Mutating a minibinder against a heavy-metal chelation domain-containing protein

The target was a heavy-metal chelation domain-containing protein from Betaproteobacteria, or possibly one domain of it: MASPVRNWLCEAARRIDAALGPARVARIVLPPLVDQPGKEGEFCAVQLDDGSVGLAFTLLDGTLAALHARGATTGAAALGLVGGYATGDGAARALGLAAINALTRRLFDRAGFVPGDSTDSFGSLALKAGDRLGMIGHFTPLIEQARALGIPVTVLELKAELVREEAGLVVTLDAQRLAGCNKIVSTSTLLLNDTFERVSEAWRGAEAVAIVGPSAGCPPDAFFAAGVSAVGTAWVAEADAFLARVAAGEKWGETSRKVTLTPQRYPGLDALLDKVGRS

The starting design was a 71-residue minibinder: MTNDEIEDKYVEVFRALRGLHEFIQELYDSGSISKETFKEARSKRAEAVNLAFSIYEKAMGGDIWELIERH

Modelled complex:
């Protein structure tokens, strides 16, 4: 098994679809390809036939270009896209994760579960003097905050050319360096780049672990079991406006809310499925 | 303001706050301020850092996700 967390998420999606009836893909919406590096839209979206929307990050290793070349498919079963998350290439993984996220939103809506609004963007880490911050992903604003507080930062990267050490900042390829950190934040891109299992071993001793990003719209049960204390993600509030902005390559943040899931407030996948299957 | 302009200004503000941290440390190390003043200055500066970050987060709103996942 290459990724237990991927397999768990695919199975969660199958359980959702079985409980709510087969979902079909109504739209796949891609941001446009643009000729200006760093200006491409970063998320694709899958909309199901009931209007539910999920999104996933598209800028890993040529994924957006591959998505455009693949072409749009409508009317297909949502579970067909889900299968690509476990076994597909980058484009299939992105569409599969977006489909899992869309199915999760469908479940949350049907079960009447609304995540709480985020009080901050980084999982309520409450950084203070004496902390040691670990990062999977390069969150420049948070690094600057941490450095201004005198908090040492360890950043896990995947590319050797990014490795460096400065006063208060270590950028490393070695996930075991995260074991010294008591506060950890990760982008949700770890759900797309096969790093979850490796980094989760290193963070087990941390006081607080947050996964943040719009790609983490999936059921968080396995993340909480692995020691994650908070998941921060996007909640699409105005679906039509959101999709139009994605398609136009425009900022979509005002059509969404920042929400946080925690073990204390999240009922669990089994409980949510019981509500929709037996209520 | 554009999101790029907001981020650039945020970085400038935080660089200044780091400069203040270094200055407070130098004053204490040289004996120019008391231990009591040093502790108070560090505490107040940390409050200012956290306020600046909170303002940045509100200004960016949901757009912060696009900046976070670029890396």
């Amino acid at each position: 098994m290459a990724s237990p967390v991927r397999n768990w998420l695919c199975e969660a999606a199958r359980r959702i679809d079985a409980a709510l009836g087969p979902a079909r893909v109504a739209r796949i919406v891609l941001p446009p390809l643009v000729d200006q590096p760093g200006k491409e839209g970063e998320f694709c979206a899958v909309q199901l036939d009931d209007g539910s929307v999920g999104l996933a990050f598209t800028l890993l290793d040529g994924t957006l270009a591959a998505l455009h070349a693949r072409g749009a498919t409508t009317g297909a079963a949502a579970l067909g896209l889900v299968g690509g998350y476990a076994t597909g290439d980058g484009a299939a993984r992105a569409l599969g994760l977006a489909a899992i996220n869309a199915l999760t939103r469908r479940l949350f809506d049907r079960a009447g579960f609304v995540p709480g609004d985020s009080t901050d963007s980084f999982g309520s880490l409450a950084l203070k003097a004496g902390d040691r911050l670990g990062m999977i992903g390069h969150f420049t604003p948070l690094i600057e905050q941490a450095r201004a507080l005198g908090i040492p930062v360890t950043v896990l990267e995947l590319k050797a050319e990014l490795v460096r050490e400065e006063a208060g900042l270590v950028v490393t390829l070695d996930a075991q360096r995260l074991a010294g950190c008591n506060k950890i934040v990760s982008t949700s891109t770890l759900l797309l780049n096969d790093t979850f299992e490796r980094v989760s071993e290193a963070w087990r001793g941390a006081e607080a672990v947050a996964i943040v990003g719009p790609s983490a719209g999936c059921p968080p049960d396995a993340f909480f079991a692995a020691g994650v204390s908070a998941v921060g993600t996007a909640w699409v509030a105005e679906a039509d406006a959101f999709l139009a902005r994605v398609a136009a390559g425009e900022k979509w943040g005002e059509t969404s809310r920042k929400v946080t899931l925690t073990p204390q407030r999240y009922p669990g996948l089994d409980a949510l499925l019981d509500k929709v299957g037996r209520s | 303001m554009t999101n790029d302009e907001i981020e650039d200004k945020y970085v400038e503000v935080f660089r200044a706050l780091r400069g203040l941290h270094e200055f407070i440390q130098e004053l204490y190390d040289s004996g120019s301020i008391s231990k009591e003043t040093f502790k108070e200055a560090r505490s107040k500066r940390a409050e200012a850092v956290n306020l600046a970050f909170s303002i940045y987060e509100k200004a960016m709103g949901g757009d912060i996700w696009e900046l976070i996942e670029r890396h």

The binder's first two helices lay against the target's helical stretch from P141 to L149. Its third helix met a largely hydrophobic surface that included target F43, F122, F139 and P214. All structures, and all verdicts on whether a mutation strengthened, weakened or maintained binding, were computed rather than measured. Each variant was made from and compared with the working design, the best one so far.

The first variant combined F14A in helix 1 with L67H in helix 3. Binder F14 had rested against target E144 and Q145, while L67 had grazed target E42. Together the mutations likely favored complex formation by a large margin, and both entered the working design. A14 still touched target E144, H67 hydrogen-bonded to target E42, and binder E57 gained a salt bridge to target K258. Removing greasy side chains from beside acidic ones may have helped, but neither mutation was tested alone.

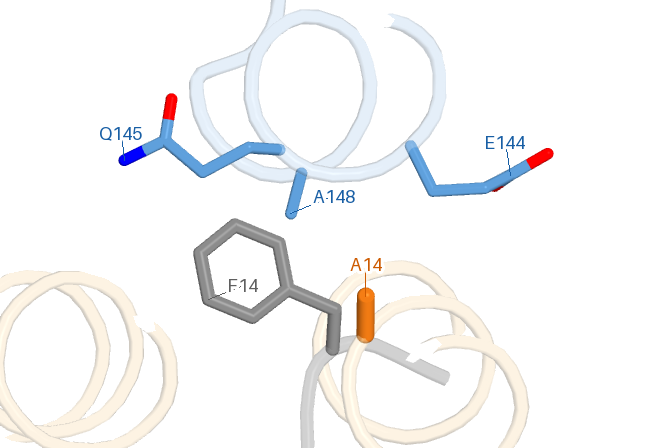
F14A near target E144, Q145 and A148, with the old side chain gray, the new one orange and target residues blue. Here and below, any dashes link polar atoms that lie close in one sampled model; the description keeps to bonds found in a majority of the models.

F53N replaced a helix 2 ring that lay against target S121, L142 and Q145. The computed call was that binding was down, so F53 stayed. Asparagine reached only Q145 of these, suggesting that a short polar side chain could not cover this partly hydrophobic patch.

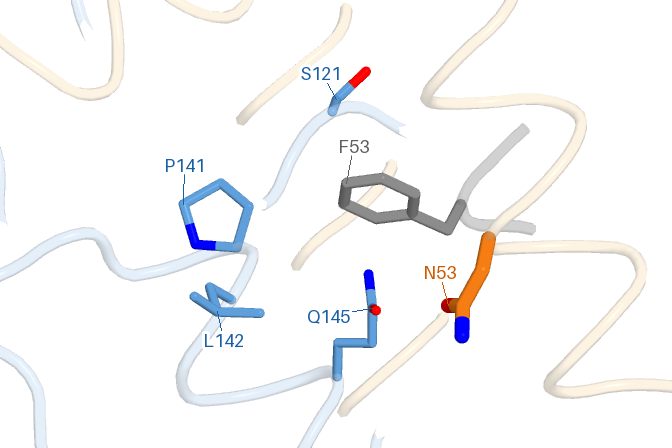
F53N with target S121, P141, L142 and Q145.

T2K changed a residue in the binder's N-terminal loop that only brushed target K39. Predicted binding stayed put, and the mutation was not kept. The lysine found no lasting partner, as might be expected at the fringe of an interface.

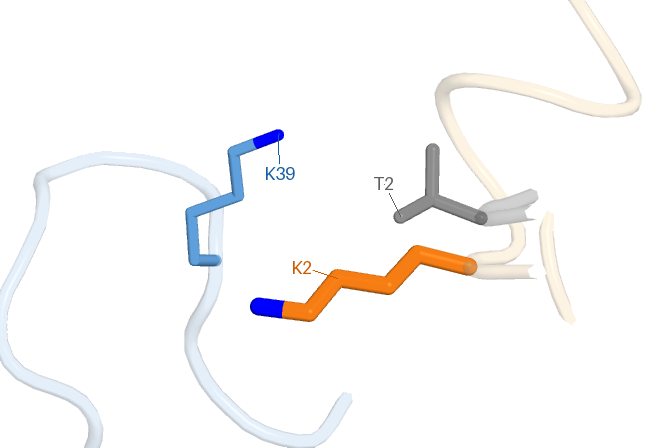
T2K beside target K39.

R70M, in helix 3, replaced an arginine that touched target F57 and formed a salt bridge with target E42. Modelled binding strength seemed level with the working design, which was retained. Methionine lay instead against target I136, L156, L158 and T187, so new nonpolar contact may have offset the lost charge pair.

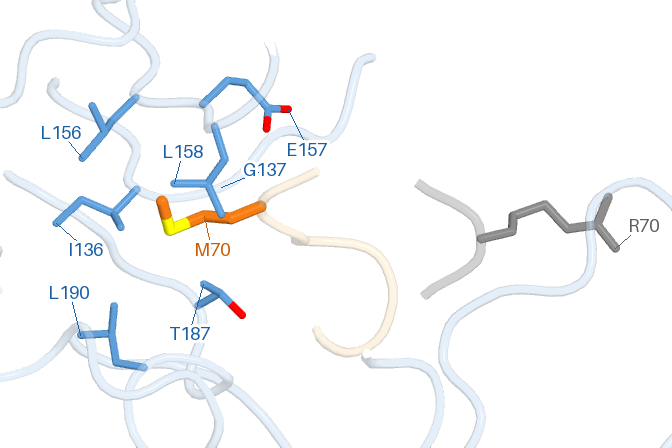
R70M with target I136, L156, L158 and T187, the old binder overlaid on the new pose.

R45M, in helix 2, replaced an arginine that hydrogen-bonded to the backbone of target A148. Predicted binding after this mutation was better than that of the working design, and it was carried forward. M45 made no steady target contact, but binder H21 now bonded to that backbone and binder R18 also touched target A148. The benefit may have been indirect, with helix 1 settling where the arginine had reached.

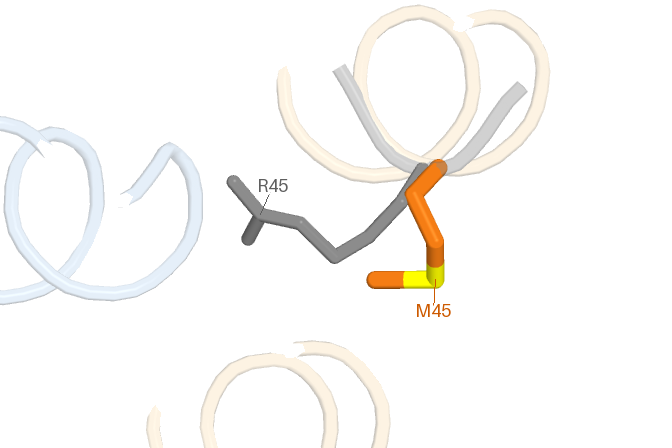
R45M, the old binder overlaid on the new pose, with no target residue near enough to draw.

The next variant paired R15H in helix 1 with E69Y in helix 3. Binder R15 had formed a salt bridge with target E144, and E69 had hydrogen-bonded to target S188 and S215. With both mutations, affinity was expected to decrease, and neither was kept. H15 made a hydrogen bond to target E144, while Y69 left the serines, touching target F57 and T187 and bonding to the backbone of target V212. Losing the salt bridge, the serine bonds or both could have been responsible.

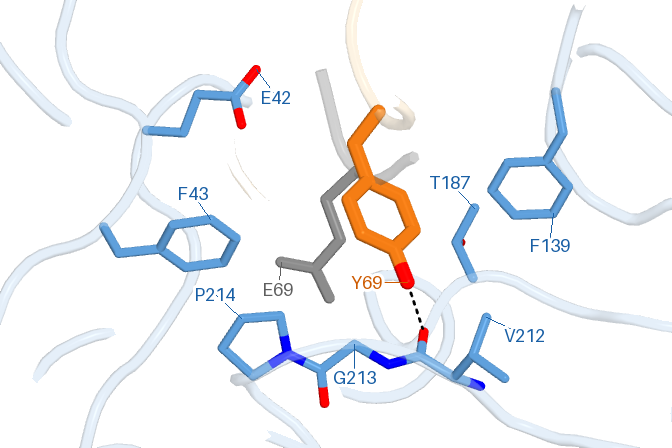
E69Y with target F43, T187, V212 and P214.

Y56F removed the hydroxyl from a helix 2 ring resting on target F139 and P141. It likely left complex formation unaffected, and Y56 stayed. Phenylalanine kept both partners, implying that the ring did the work here.

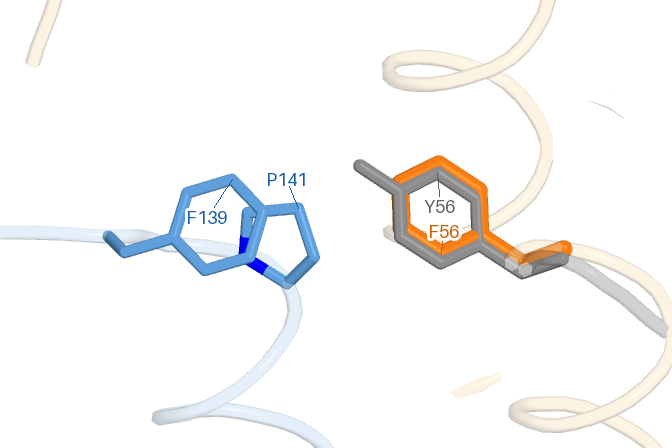
Y56F against target F139 and P141.

R15N and F53Y came together. Binder R15 had paired with target E144, and F53 had nestled among target F122, P141, L142 and Q145. The prediction was that binding was down, and the pair was set aside. N15 hardly reached target E144, and Y53 lost target L142 while keeping the other partners. The missing charge or a hydroxyl in nonpolar surroundings could explain the drop, but the two effects were not separated.

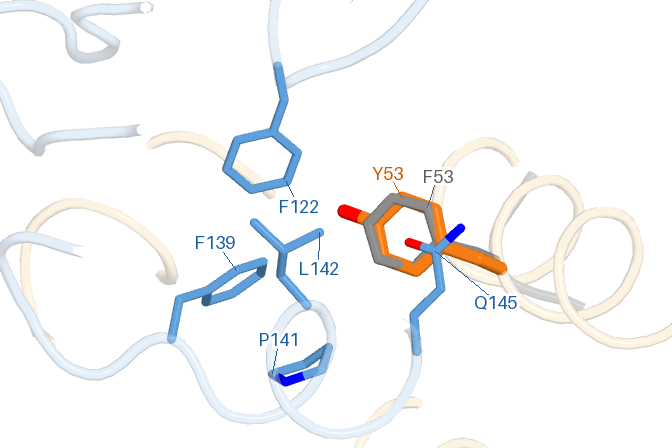
F53Y among target F122, P141, L142 and Q145.

E66D shortened a helix 3 side chain that leaned on target F43 and W252. Computed binding held steady, and E66 was retained. Aspartate only skimmed those residues and target E40 and E42, so the glutamate's contacts probably contributed little.

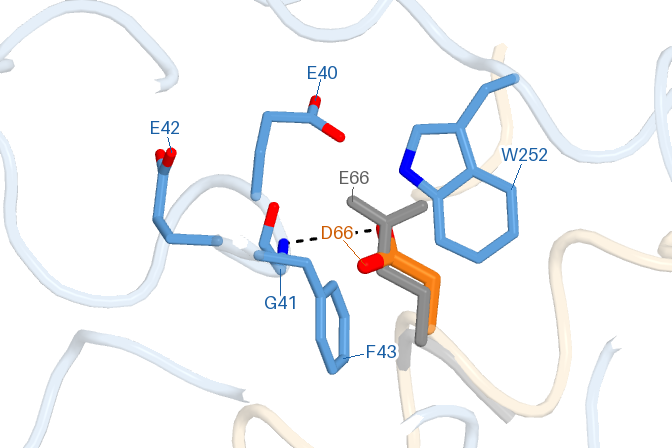
E66D near target E40, E42, F43 and W252.

V49W changed a helix 2 valine seated against target Q145, A148 and L149. Predicted binding strength was far lower than for the working design, which kept V49. The variant could not be placed on the target with confidence, so its contacts were unknown. Most plausibly, tryptophan was too bulky for a spot where two helices met closely.

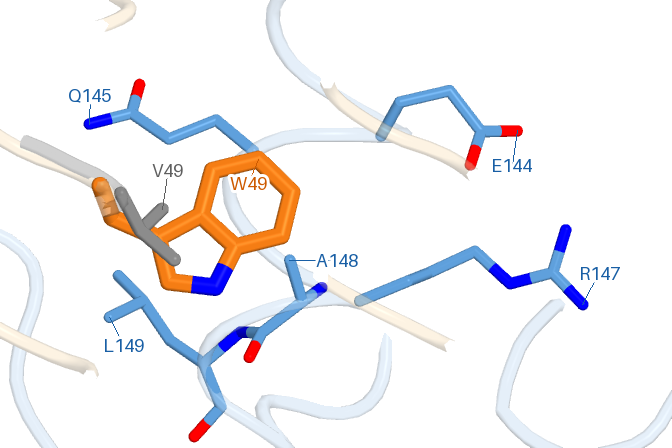
V49W with target Q145, A148 and L149, the variant overlaid on the earlier design's pose.

W65L replaced a helix 3 tryptophan that spread across target residues including V212, P214, T233 and K258 and hydrogen-bonded to the backbone of target S121. Modelled binding afterward was better than that of the working design, and L65 was adopted. Leucine covered a smaller patch, target P214, T233, A234 and K258, while binder E69 gained a bond to the backbone of target S215. The smaller side chain may have let the helix seat more snugly.

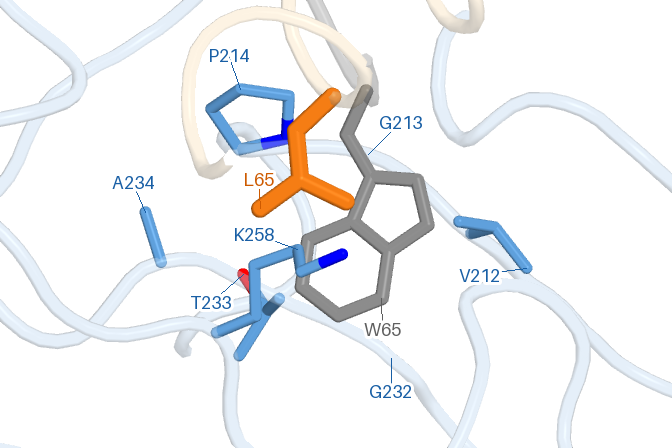
W65L with target P214, T233, A234 and K258.

H21R changed a helix 1 histidine that touched target G150 and hydrogen-bonded to the backbone of target A148. With this mutation, affinity was expected to stay put, and H21 remained. Arginine bonded to the backbone of target L149 instead, apparently an even trade.

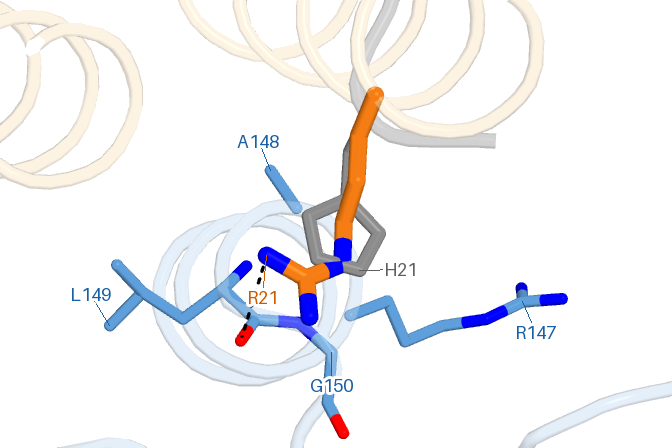
H21R beside target A148, L149 and G150.

E69Y was then made alone. Binder E69 had lain among target F43, F57, T189 and P214 while hydrogen-bonding to target S188 and S215. The mutation likely disfavored complex formation and was dropped. The binder shifted, and tyrosine ended up against target I136, L156, E157, L158 and T195. Both variants carrying Y69 lost the serine bonds, which suggests that a carboxylate accepting those bonds suited the site better than a large ring.

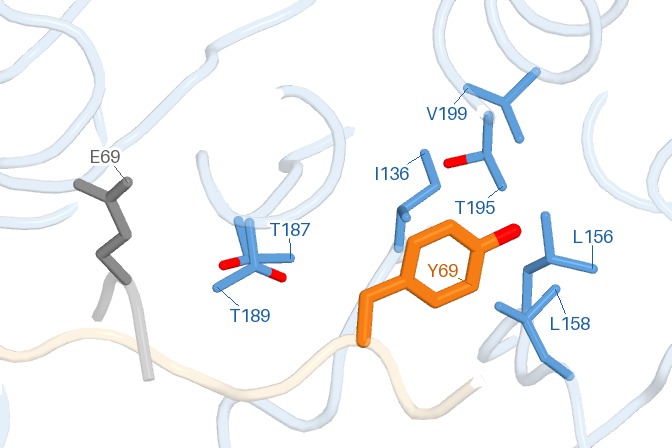
E69Y with target I136, L156, L158 and T195, the old binder overlaid on the new pose.

F53W enlarged the binder ring that sat among target F122, P141, L142 and Q145. The computed call was flat binding, so F53 stayed. Tryptophan kept these partners and added a hydrogen bond to target D120, though some contacts elsewhere were lost. Unlike asparagine and tyrosine, it still reached target L142, which may be why it was tolerated.

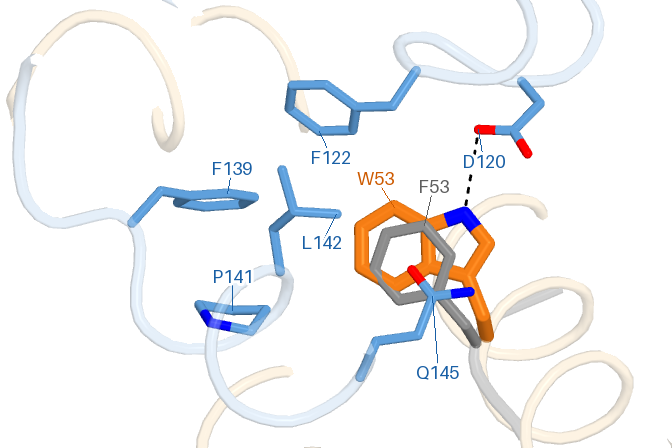
F53W with target D120, F122, P141, L142 and Q145.

I64T changed a helix 3 isoleucine in contact with target S121 and F139. Predicted binding went down, and I64 was kept. Threonine left both partners and merely grazed target K258, probably being too small and polar to cover the aromatic surface.

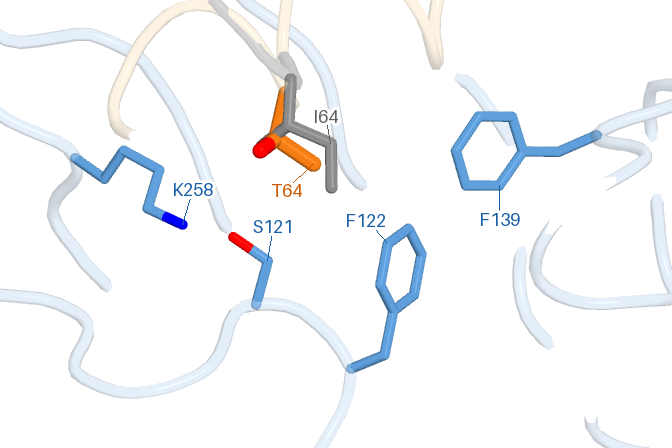
I64T near target S121, F122, F139 and K258.

The best design overall carried F14A, R45M, W65L and L67H, and was predicted to bind far better than the start, with a confidently modelled interface: MTNDEIEDKYVEVARALRGLHEFIQELYDSGSISKETFKEARSKMAEAVNLAFSIYEKAMGGDILEHIERH

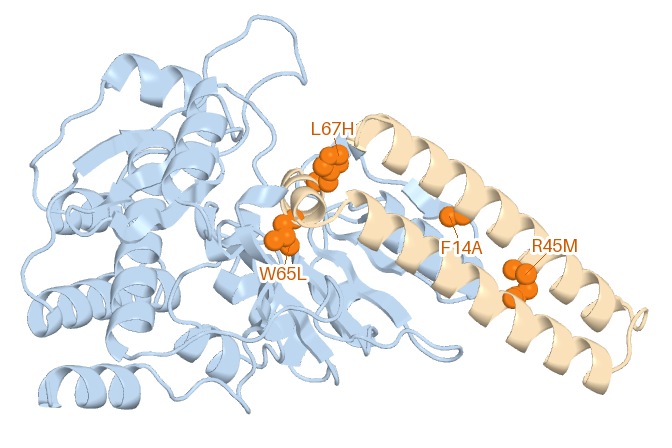
The final complex, with the target pale blue, the binder pale orange and side chains that differ from the start as orange spheres.

Against the target's helical stretch, the predictions favored a compact hydrophobic residue at binder position 49, and phenylalanine or tryptophan at 53 reaching target L142. Either tyrosine or phenylalanine served at 56. On binder helix 3 they favored isoleucine at 64 against target F139, leucine over tryptophan at 65, and glutamate at 69 facing target S188 and S215. Binder I68 also lay in this interface but was never varied.

The predictions also preferred methionine to arginine at binder position 45. Support for binder A14, H67 and R15 came only from paired mutations, and the bond from H67 to target E42 was absent from the final model. Binder positions 2, 21, 66 and 70 each tolerated the one substitution tried. The changes to avoid, by these predictions, were great bulk at 49, a small polar residue at 53 or 64, and tyrosine at 69.